The target is damage-inducible protein DinB, or possibly one domain of it. Its binding site is formed mostly by helices and neighboring loops, and it mixes aromatic side chains with histidines and arginines.

Target sequence: MFRSKNDFITQYRQEGETTLACIRELTDESLTQAITELDRTLGELTWHIVQSLGAFAERAGVSVEGANYSSSMPETKAEILEEAEKVVNNTLAAYEASLTDENLNDDVDFFGHNLAKGALLYSNITHLAHHRGQMTVLMRQADLKVPGIYGPSRDSE

The starting design is a 64-residue minibinder: SNYDFEKMTIEELKELFEELMKDPNYPNYLVIKELKKYAKKEVAEDPSDKEVIELYQQVDFAMD

Modelled complex:
Amino acid sequence: MFRSKNDFITQYRQEGETTLACIRELTDESLTQAITELDRTLGELTWHIVQSLGAFAERAGVSVEGANYSSSMPETKAEILEEAEKVVNNTLAAYEASLTDENLNDDVDFFGHNLAKGALLYSNITHLAHHRGQMTVLMRQADLKVPGIYGPSRDSE
Amino acid sequence: SNYDFEKMTIEELKELFEELMKDPNYPNYLVIKELKKYAKKEVAEDPSDKEVIELYQQVDFAMD
């Protein structure tokens, strides 16, 4: 649970930048990479991440322009990256403008469940980290470079 | 599955989802997966329907 606006903003900025770095390494060809035909593809997983950032912001009481659940997954990496950059930058700006240490204690609704806004924003980070972990495994299977996440990777300079 | 989602209201679909989540075994996982597919299709057909979008978000967040 976040109890400090500045702690959340600091971590969200870093998590957003790292996620965009991963998306920049994607190729149009890699978007179809999957463990099996029954599992989400790398493109679908990336799009889920992008859509979820907007959804968490909306549930935290901010509306942002960018990728949302009413839009279909774009066909190209370039389009996915464009939408990802929009949602990361717009949600970060909206959080900087609206969050306070005090309002992190406000109750929010998450699909019929009440929780503190600071707890919802913590779930935003853990949800992103979880799916980004899935993303990096698929990136390896597709022979992509994988940026360092919480430390250097074998593709780090 | 045994469900005809098209004959159910959004509230009924949300209730079904909550019931399935109480026991997330493999048969129920398969129904949730079908429900996600249905909700995604419904959003594509009416991107302005906030209730359908909320259902899709709720189900999509439950899937790993």

The binder's third helix lies against target Y69, F111 and R59, while its C-terminal end reaches target R40. All structures and binding effects described here are computed, and none is measured. Substitutions always refer to the binder, and target residues are labeled as such.

## Trial 1: E18M/Y56K/F61Y

E18, in the first helix, has no lasting contact with the target. In the third helix, Y56 rests on target Y69, and F61 fills a pocket lined by target S52, A55, F56, F110, F111 and H127.

The combination is predicted to impair binding, and no reliable binding pose emerges. Losing the ring at 56 or pushing a hydroxyl into a largely nonpolar pocket could each be responsible. The starting design stays.

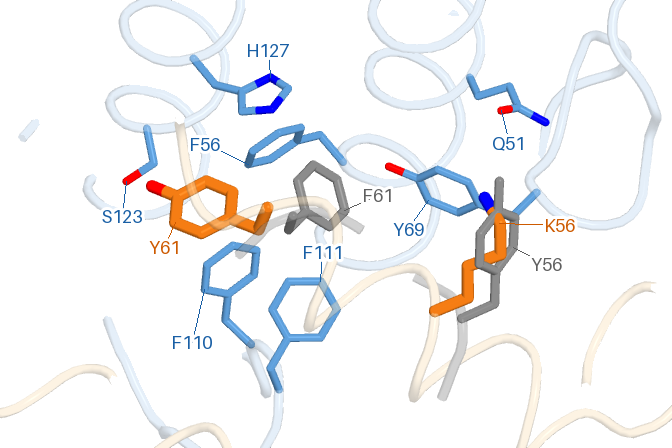
F61Y and Y56K near target F56, Y69, F110, F111 and H127, with old side chains in gray, new ones in orange and target residues in blue. In every panel, a dashed line is a polar contact in that particular model; some don't hold up in repeat predictions, and the text doesn't count them.

## Trial 2: Q57A

Q57, in the third helix, hydrogen-bonds to target R59 and lies against target Y69 and F111.

This substitution is predicted to boost binding greatly. Alanine gives up the hydrogen bond but keeps both aromatic contacts. Binder I53 now reaches target Y69, and D60 gains a salt bridge and a backbone hydrogen bond with target R40, although D64 loses its bonds to target H130 and Q134. The smaller side chain probably lets the helix settle more snugly. Q57A is carried forward.

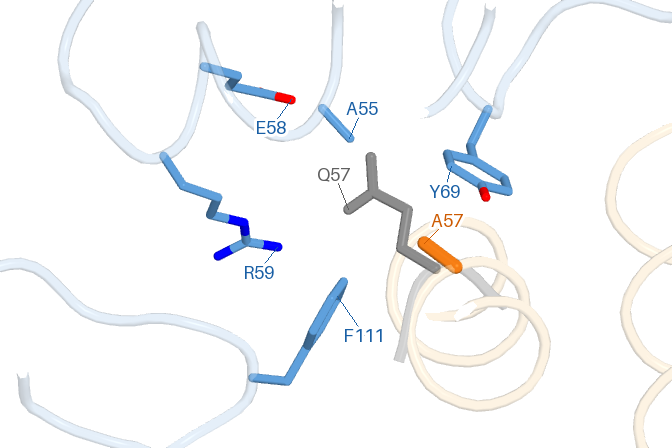
Q57A beside target R59, Y69 and F111.

## Trial 3: V43F/E54W/D60E

V43, in the second helix, touches target S70. E54 forms a salt bridge with target R59 and contacts target F111. D60 pairs with target R40 and hydrogen-bonds to target H48 and Y69.

The variant comes out far behind the best design so far in the prediction, with no dependable placement on the target. It adds bulky rings, removes a salt bridge and lengthens an acid whose reach may be critical, so the cause cannot be singled out.

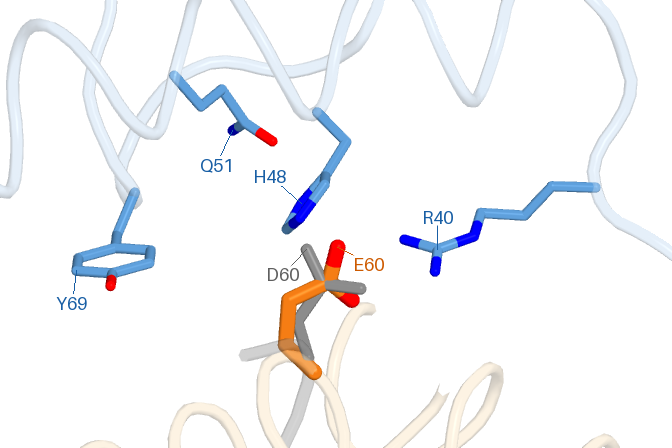
D60E among target R40, H48, Q51 and Y69.

## Trial 4: F61M

F61 occupies the pocket around target F56, F110 and H127, and in the best design so far it also touches target Y69.

The swap is predicted to be tolerated, with essentially no change in binding. Methionine keeps most of the pocket contacts but misses target A55 and F110, while D64 recovers its hydrogen bonds to target H130 and Q134. A flexible nonpolar chain can apparently stand in for the ring. With nothing gained overall, F61 remains.

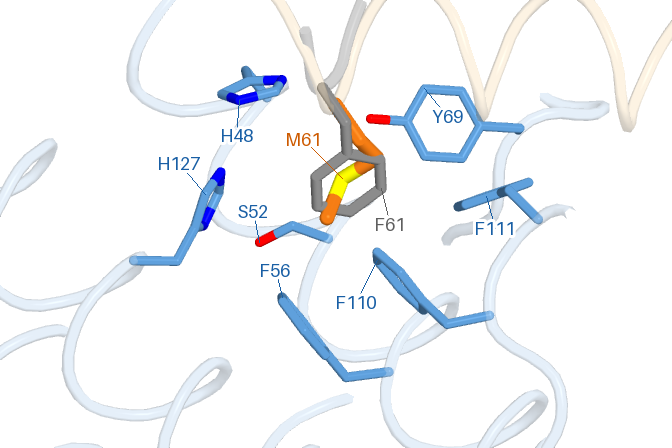
F61M in the pocket of target S52, F56, Y69, F110, F111 and H127.

## Trial 5: Y56V

The binder's Y56 lies against target Y69.

Valine here is predicted to be severely damaging, and the complex can no longer be modeled with confidence. As the only change, it shows that this position matters. A short, branched side chain probably cannot reproduce the fit of tyrosine, and it is also less comfortable in a helix.

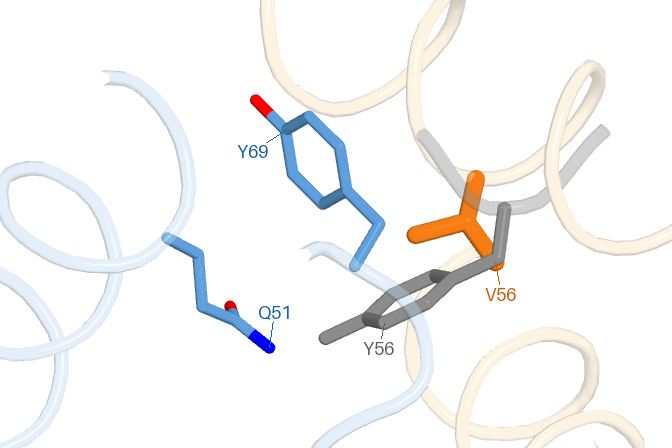
Y56V next to target Q51 and Y69.

## Trial 6: K36L/I53K/F61E

K36, in the second helix, sits near the like charge of target R40. I53, in the third, contacts target Y69 and S70, and F61 fills the aromatic pocket.

Together these are predicted to diminish binding sharply, leaving no convincing pose. Any relief from removing the repulsion is plausibly outweighed by putting charges at two nonpolar contacts. A glutamate in the pocket would be especially costly to strip of water.

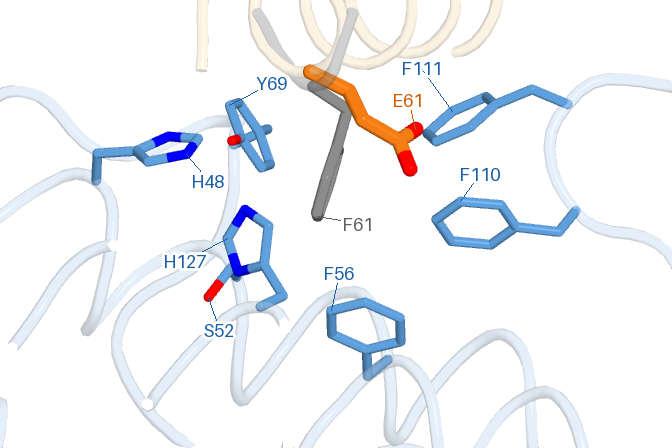
F61E among target F56, F110, F111 and H127, with the variant laid onto the earlier design's pose.

## Trial 7: K36Y/I53Q/Y56Q

K36 is again the lysine near target R40, while I53 and Y56 both press against target Y69.

In the prediction this set falls far behind, and its binding mode is unresolved. Polar amides probably cover the target's tyrosine poorly. Since valine at 56 was enough to lose the pose, Y56Q is a reasonable suspect, and little can be learned about position 36.

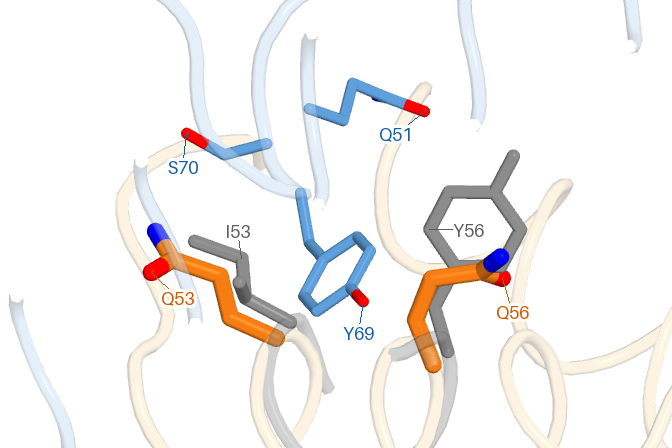
I53Q and Y56Q near target Q51, Y69 and S70.

## Trial 8: E54D/Q58E/D64Q

E54 pairs with target R59 and, like Q58 one helical turn along, touches target F111. The terminal D64 makes a backbone hydrogen bond with target R40.

These substitutions are predicted to impair binding. D54 keeps the salt bridge but loses target F111, and E58 still contacts that ring. Q64 retains the backbone bond and adds a hydrogen bond to target H130. The shorter reach at 54 or the new charge beside a phenylalanine may be the cost, but neither is isolated.

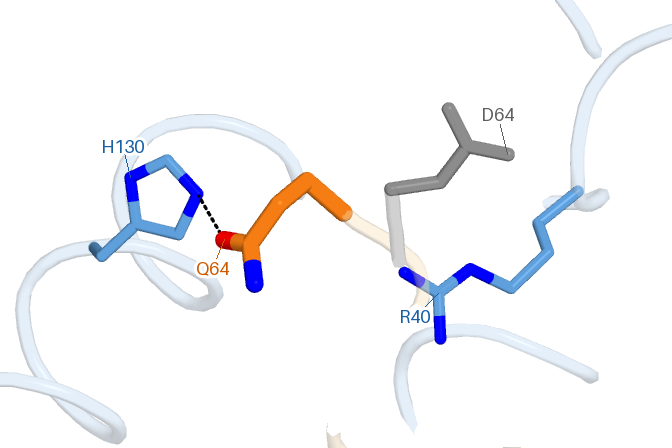
D64Q with target R40 and H130.

## Trial 9: D60N/F61M/D64F

D60 links target R40, H48 and Y69, F61 sits in the pocket, and D64 has its backbone bond with target R40.

The result is predicted to be highly damaging, and no trustworthy pose is found. F61M was tolerated alone, so suspicion falls on the other two. Both remove an acidic side chain near the target's arginine, and asparagine cannot replace the salt bridge made by D60.

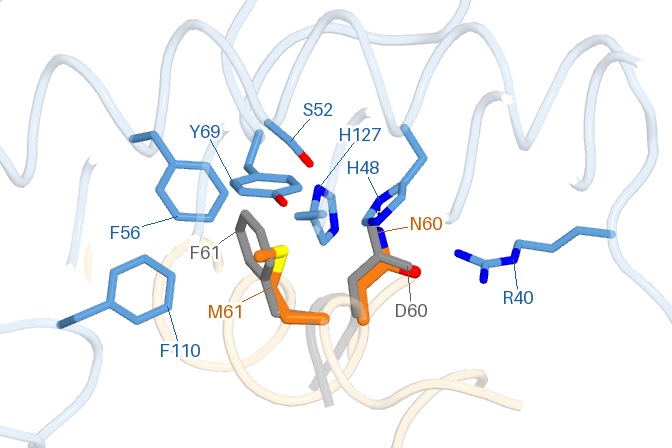
F61M and D60N near target R40, H48, F56, Y69 and H127.

## Trial 10: V43S

V43 makes a contact from the second helix to target S70.

Serine is predicted to diminish binding. It makes no persistent contact with the target, which suggests that valine's nonpolar bulk is useful at this edge of the interface, even against a polar residue. V43 stays.

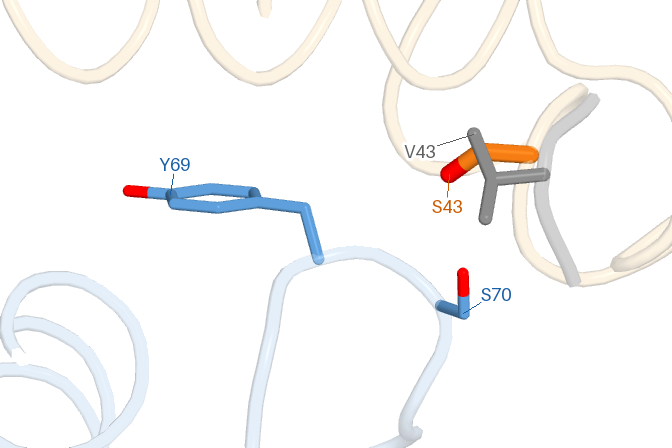
V43S beside target Y69 and S70.

## Trial 11: K33L/Q58Y/M63I

K33, in the second helix, hydrogen-bonds to the backbone of target L38. Q58 lies on target F111, and M63, in the tail, only grazes target R40.

This variant comes out ahead in the prediction. L33 trades the hydrogen bond for a light touch on target L38, Y58 keeps the contact with target F111, and I63 gains a backbone hydrogen bond with target R40. A better-seated tail or more nonpolar surface could explain the gain, though no single substitution can take the credit. All three are carried forward.

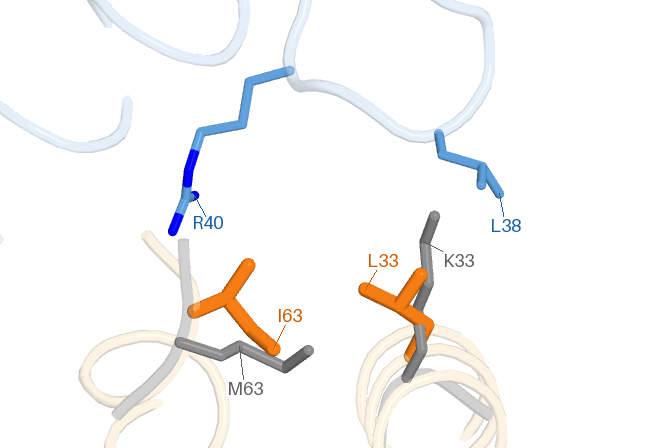
K33L and M63I near target L38 and R40.

## Trial 12: Y56E/A57Y/Y58F

These consecutive residues span two target rings: Y56 contacts Y69, Y58 contacts F111, and A57 touches both.

Changing them is predicted to impair binding severely, and the binder has no clear position on the target. Glutamate removes the sensitive tyrosine at 56, and a large ring at 57 probably crowds a spot where shrinking the side chain helped. The effect of Y58F cannot be separated from these.

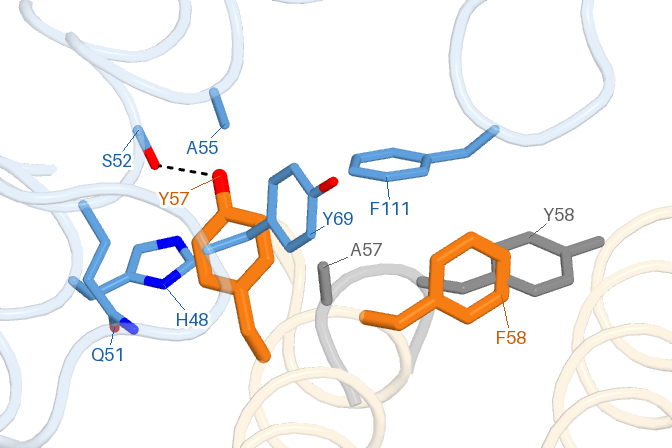
A57Y and Y58F near target H48, S52, A55, Y69 and F111.

## Trial 13: Y26F/P47G/A57G

Y26, in the second helix, brushes target L38, and P47, in the following loop, brushes target S70. A57 sits against target Y69 and F111.

The prediction puts this variant far behind, without a credible pose. Glycine at 57 removes the methyl group that touches both rings, and the two glycines may also loosen the binder's loop and helix.

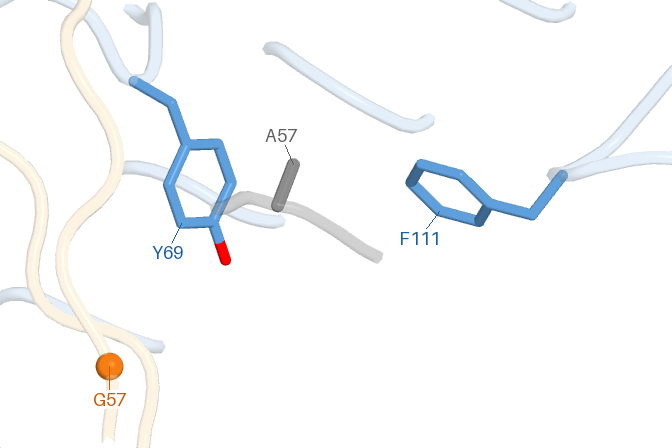
A57G near target Y69 and F111, with the variant laid onto the earlier design's pose.

## Trial 14: V43A/P47N/D60V

V43 and, more faintly, P47 touch target S70. D60 makes the polar links to target R40, H48 and Y69.

This trio is predicted to be very damaging, and the model settles on no firm pose. Valine can supply neither the charge nor the side-chain hydrogen bonds of D60, making it a likely cause. Trimming V43 may add to the loss, as it did with serine.

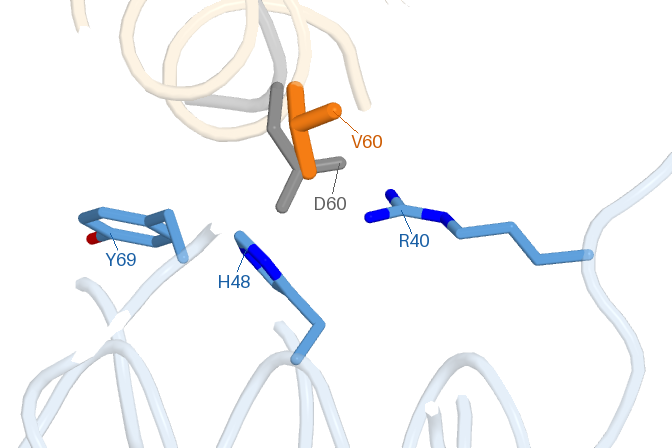
D60V among target R40, H48 and Y69.

## Trial 15: V43P/Y58F/I63F

V43 meets target S70, Y58 rests on target F111, and I63 has a backbone hydrogen bond with target R40.

A steep drop in binding is predicted, and the docking becomes uncertain. Proline may distort the second helix, and a ring at 63 may displace the tail. Y58F is chemically the mildest change, but again it is not tested alone.

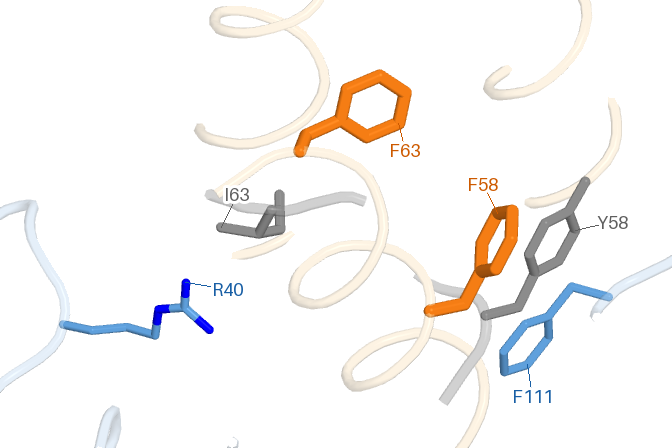
Y58F and I63F with target R40 and F111.

## Trial 16: I53V/Y58K/F61M

Along the third helix, I53 contacts target Y69 and S70, Y58 lies on target F111, and F61 fills the pocket.

The combination is predicted to improve binding. V53 keeps both contacts, and K58 still touches target F111, presumably through its hydrocarbon stem. M61 reaches target S52, F56, Y69, F110, F111 and H127. Such similar contacts do not explain the gain, though slimmer side chains may fit together more easily. This becomes the best design so far.

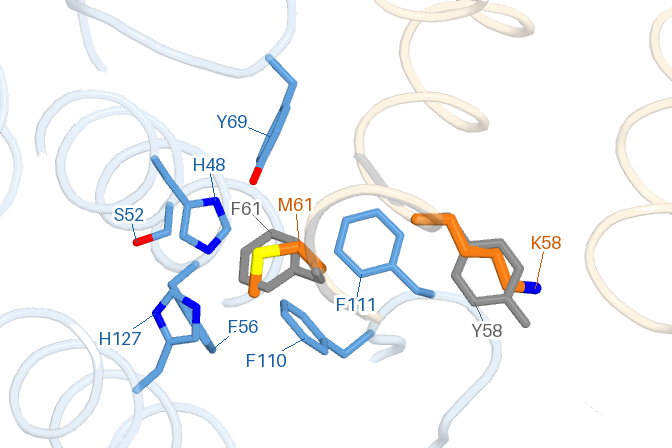
F61M and Y58K near target S52, F56, Y69, F110, F111 and H127.

## Trial 17: K58Y

K58 lies against target F111, as tyrosine did before it.

The reversal is predicted to be tolerated, leaving binding about the same. Y58 touches the same ring, while M61 loses contact with target H127. The previous gain therefore probably owes little to lysine and more to I53V, alone or together with F61M. K58 is retained.

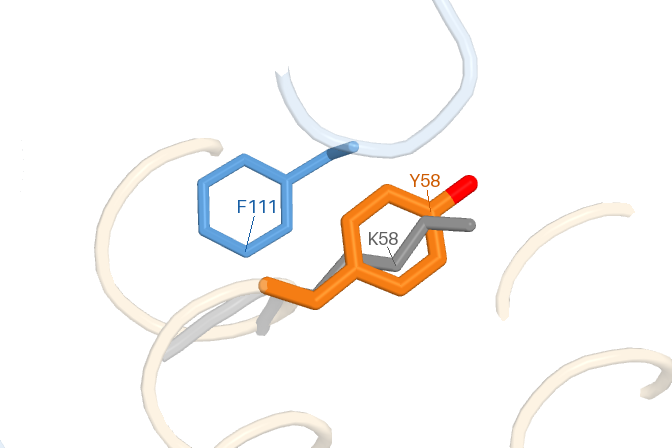
K58Y against target F111.

## Trial 18: Y56F

Y56 rests on target Y69, and this substitution removes only its hydroxyl.

It is predicted to diminish binding greatly. The phenylalanine still contacts target Y69, although binder L30 loses its contact with target L38. The tyrosine shows no hydrogen bond to the target, so the contacts do not account for so large an effect. Its hydroxyl may help set the binder's shape or orientation.

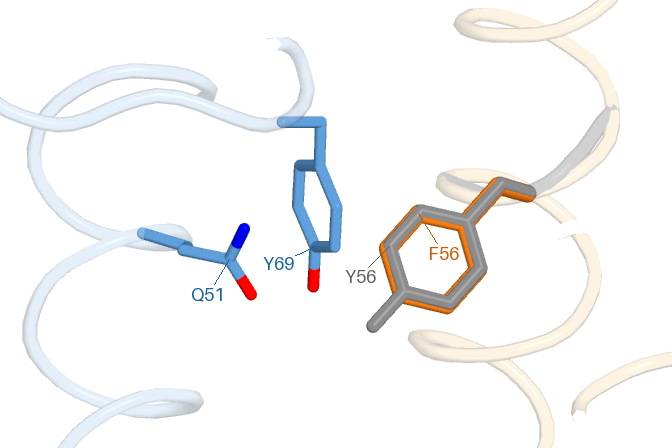
Y56F beside target Q51 and Y69.

## Trial 19: E54D/Y56F/K58Y

E54 forms the salt bridge with target R59 and touches target F111. Y56 contacts target Y69, and K58 contacts target F111.

This variant comes out far behind in the prediction. The new rings at 56 and 58 keep their partners, but D54 loses the salt bridge and only skims target F111. Binder L30 also loses target L38, and D60 loses its bonds with target R40. Y56F alone could account for the outcome, with the shorter acid perhaps contributing.

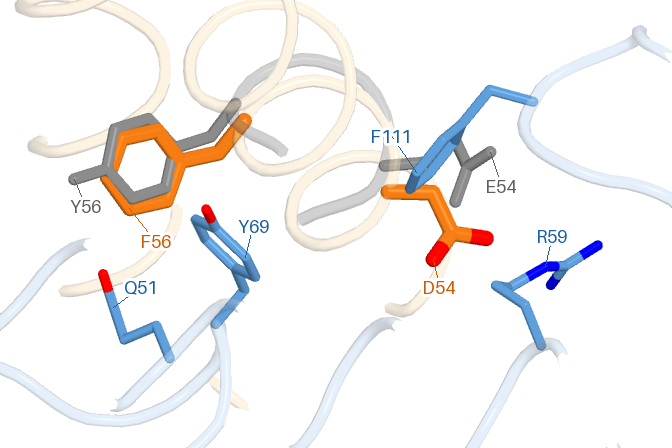
E54D and Y56F near target Q51, R59, Y69 and F111.

## What this target wants

The best design overall comes from trial 16 and carries K33L/I53V/Q57A/Q58K/F61M/M63I. It comes out far ahead of the start in the prediction, with a confidently modeled interface.

Final sequence: SNYDFEKMTIEELKELFEELMKDPNYPNYLVILELKKYAKKEVAEDPSDKEVVELYAKVDMAID

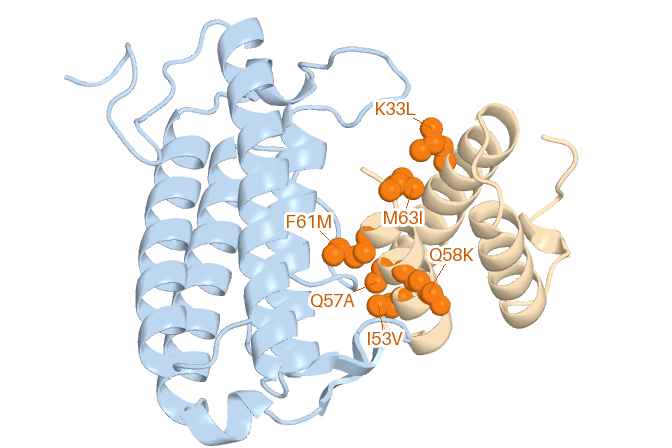
The final complex, with the target in pale blue, the binder in pale orange and side chains that differ from the start as orange spheres.

The predictions favor a helix fitted closely against target Y69 and F111. Alanine at binder position 57 gives the clearest gain, and position 56 calls for tyrosine specifically, since even phenylalanine falls far short. Position 61 suits phenylalanine or methionine in the aromatic pocket, and 53 suits valine or isoleucine. Position 58 is more permissive, accepting lysine or tyrosine about equally.

Around that core, the predictions favor glutamate at 54 for target R59 and aspartate at 60 for target R40, H48 and Y69, although neither was changed alone. At the edges, V43 supports the contact with target S70, L30 and L33 cover target L38, and I63 and D64 hold the tail near target R40, with D64 also reaching target H130 and Q134.

The clearest things to avoid are replacing Y56 and shrinking V43 to serine. Combined substitutions also argue, less directly, against polar or charged residues at 53 and 61, glycine or a large ring at 57, and any change to D60.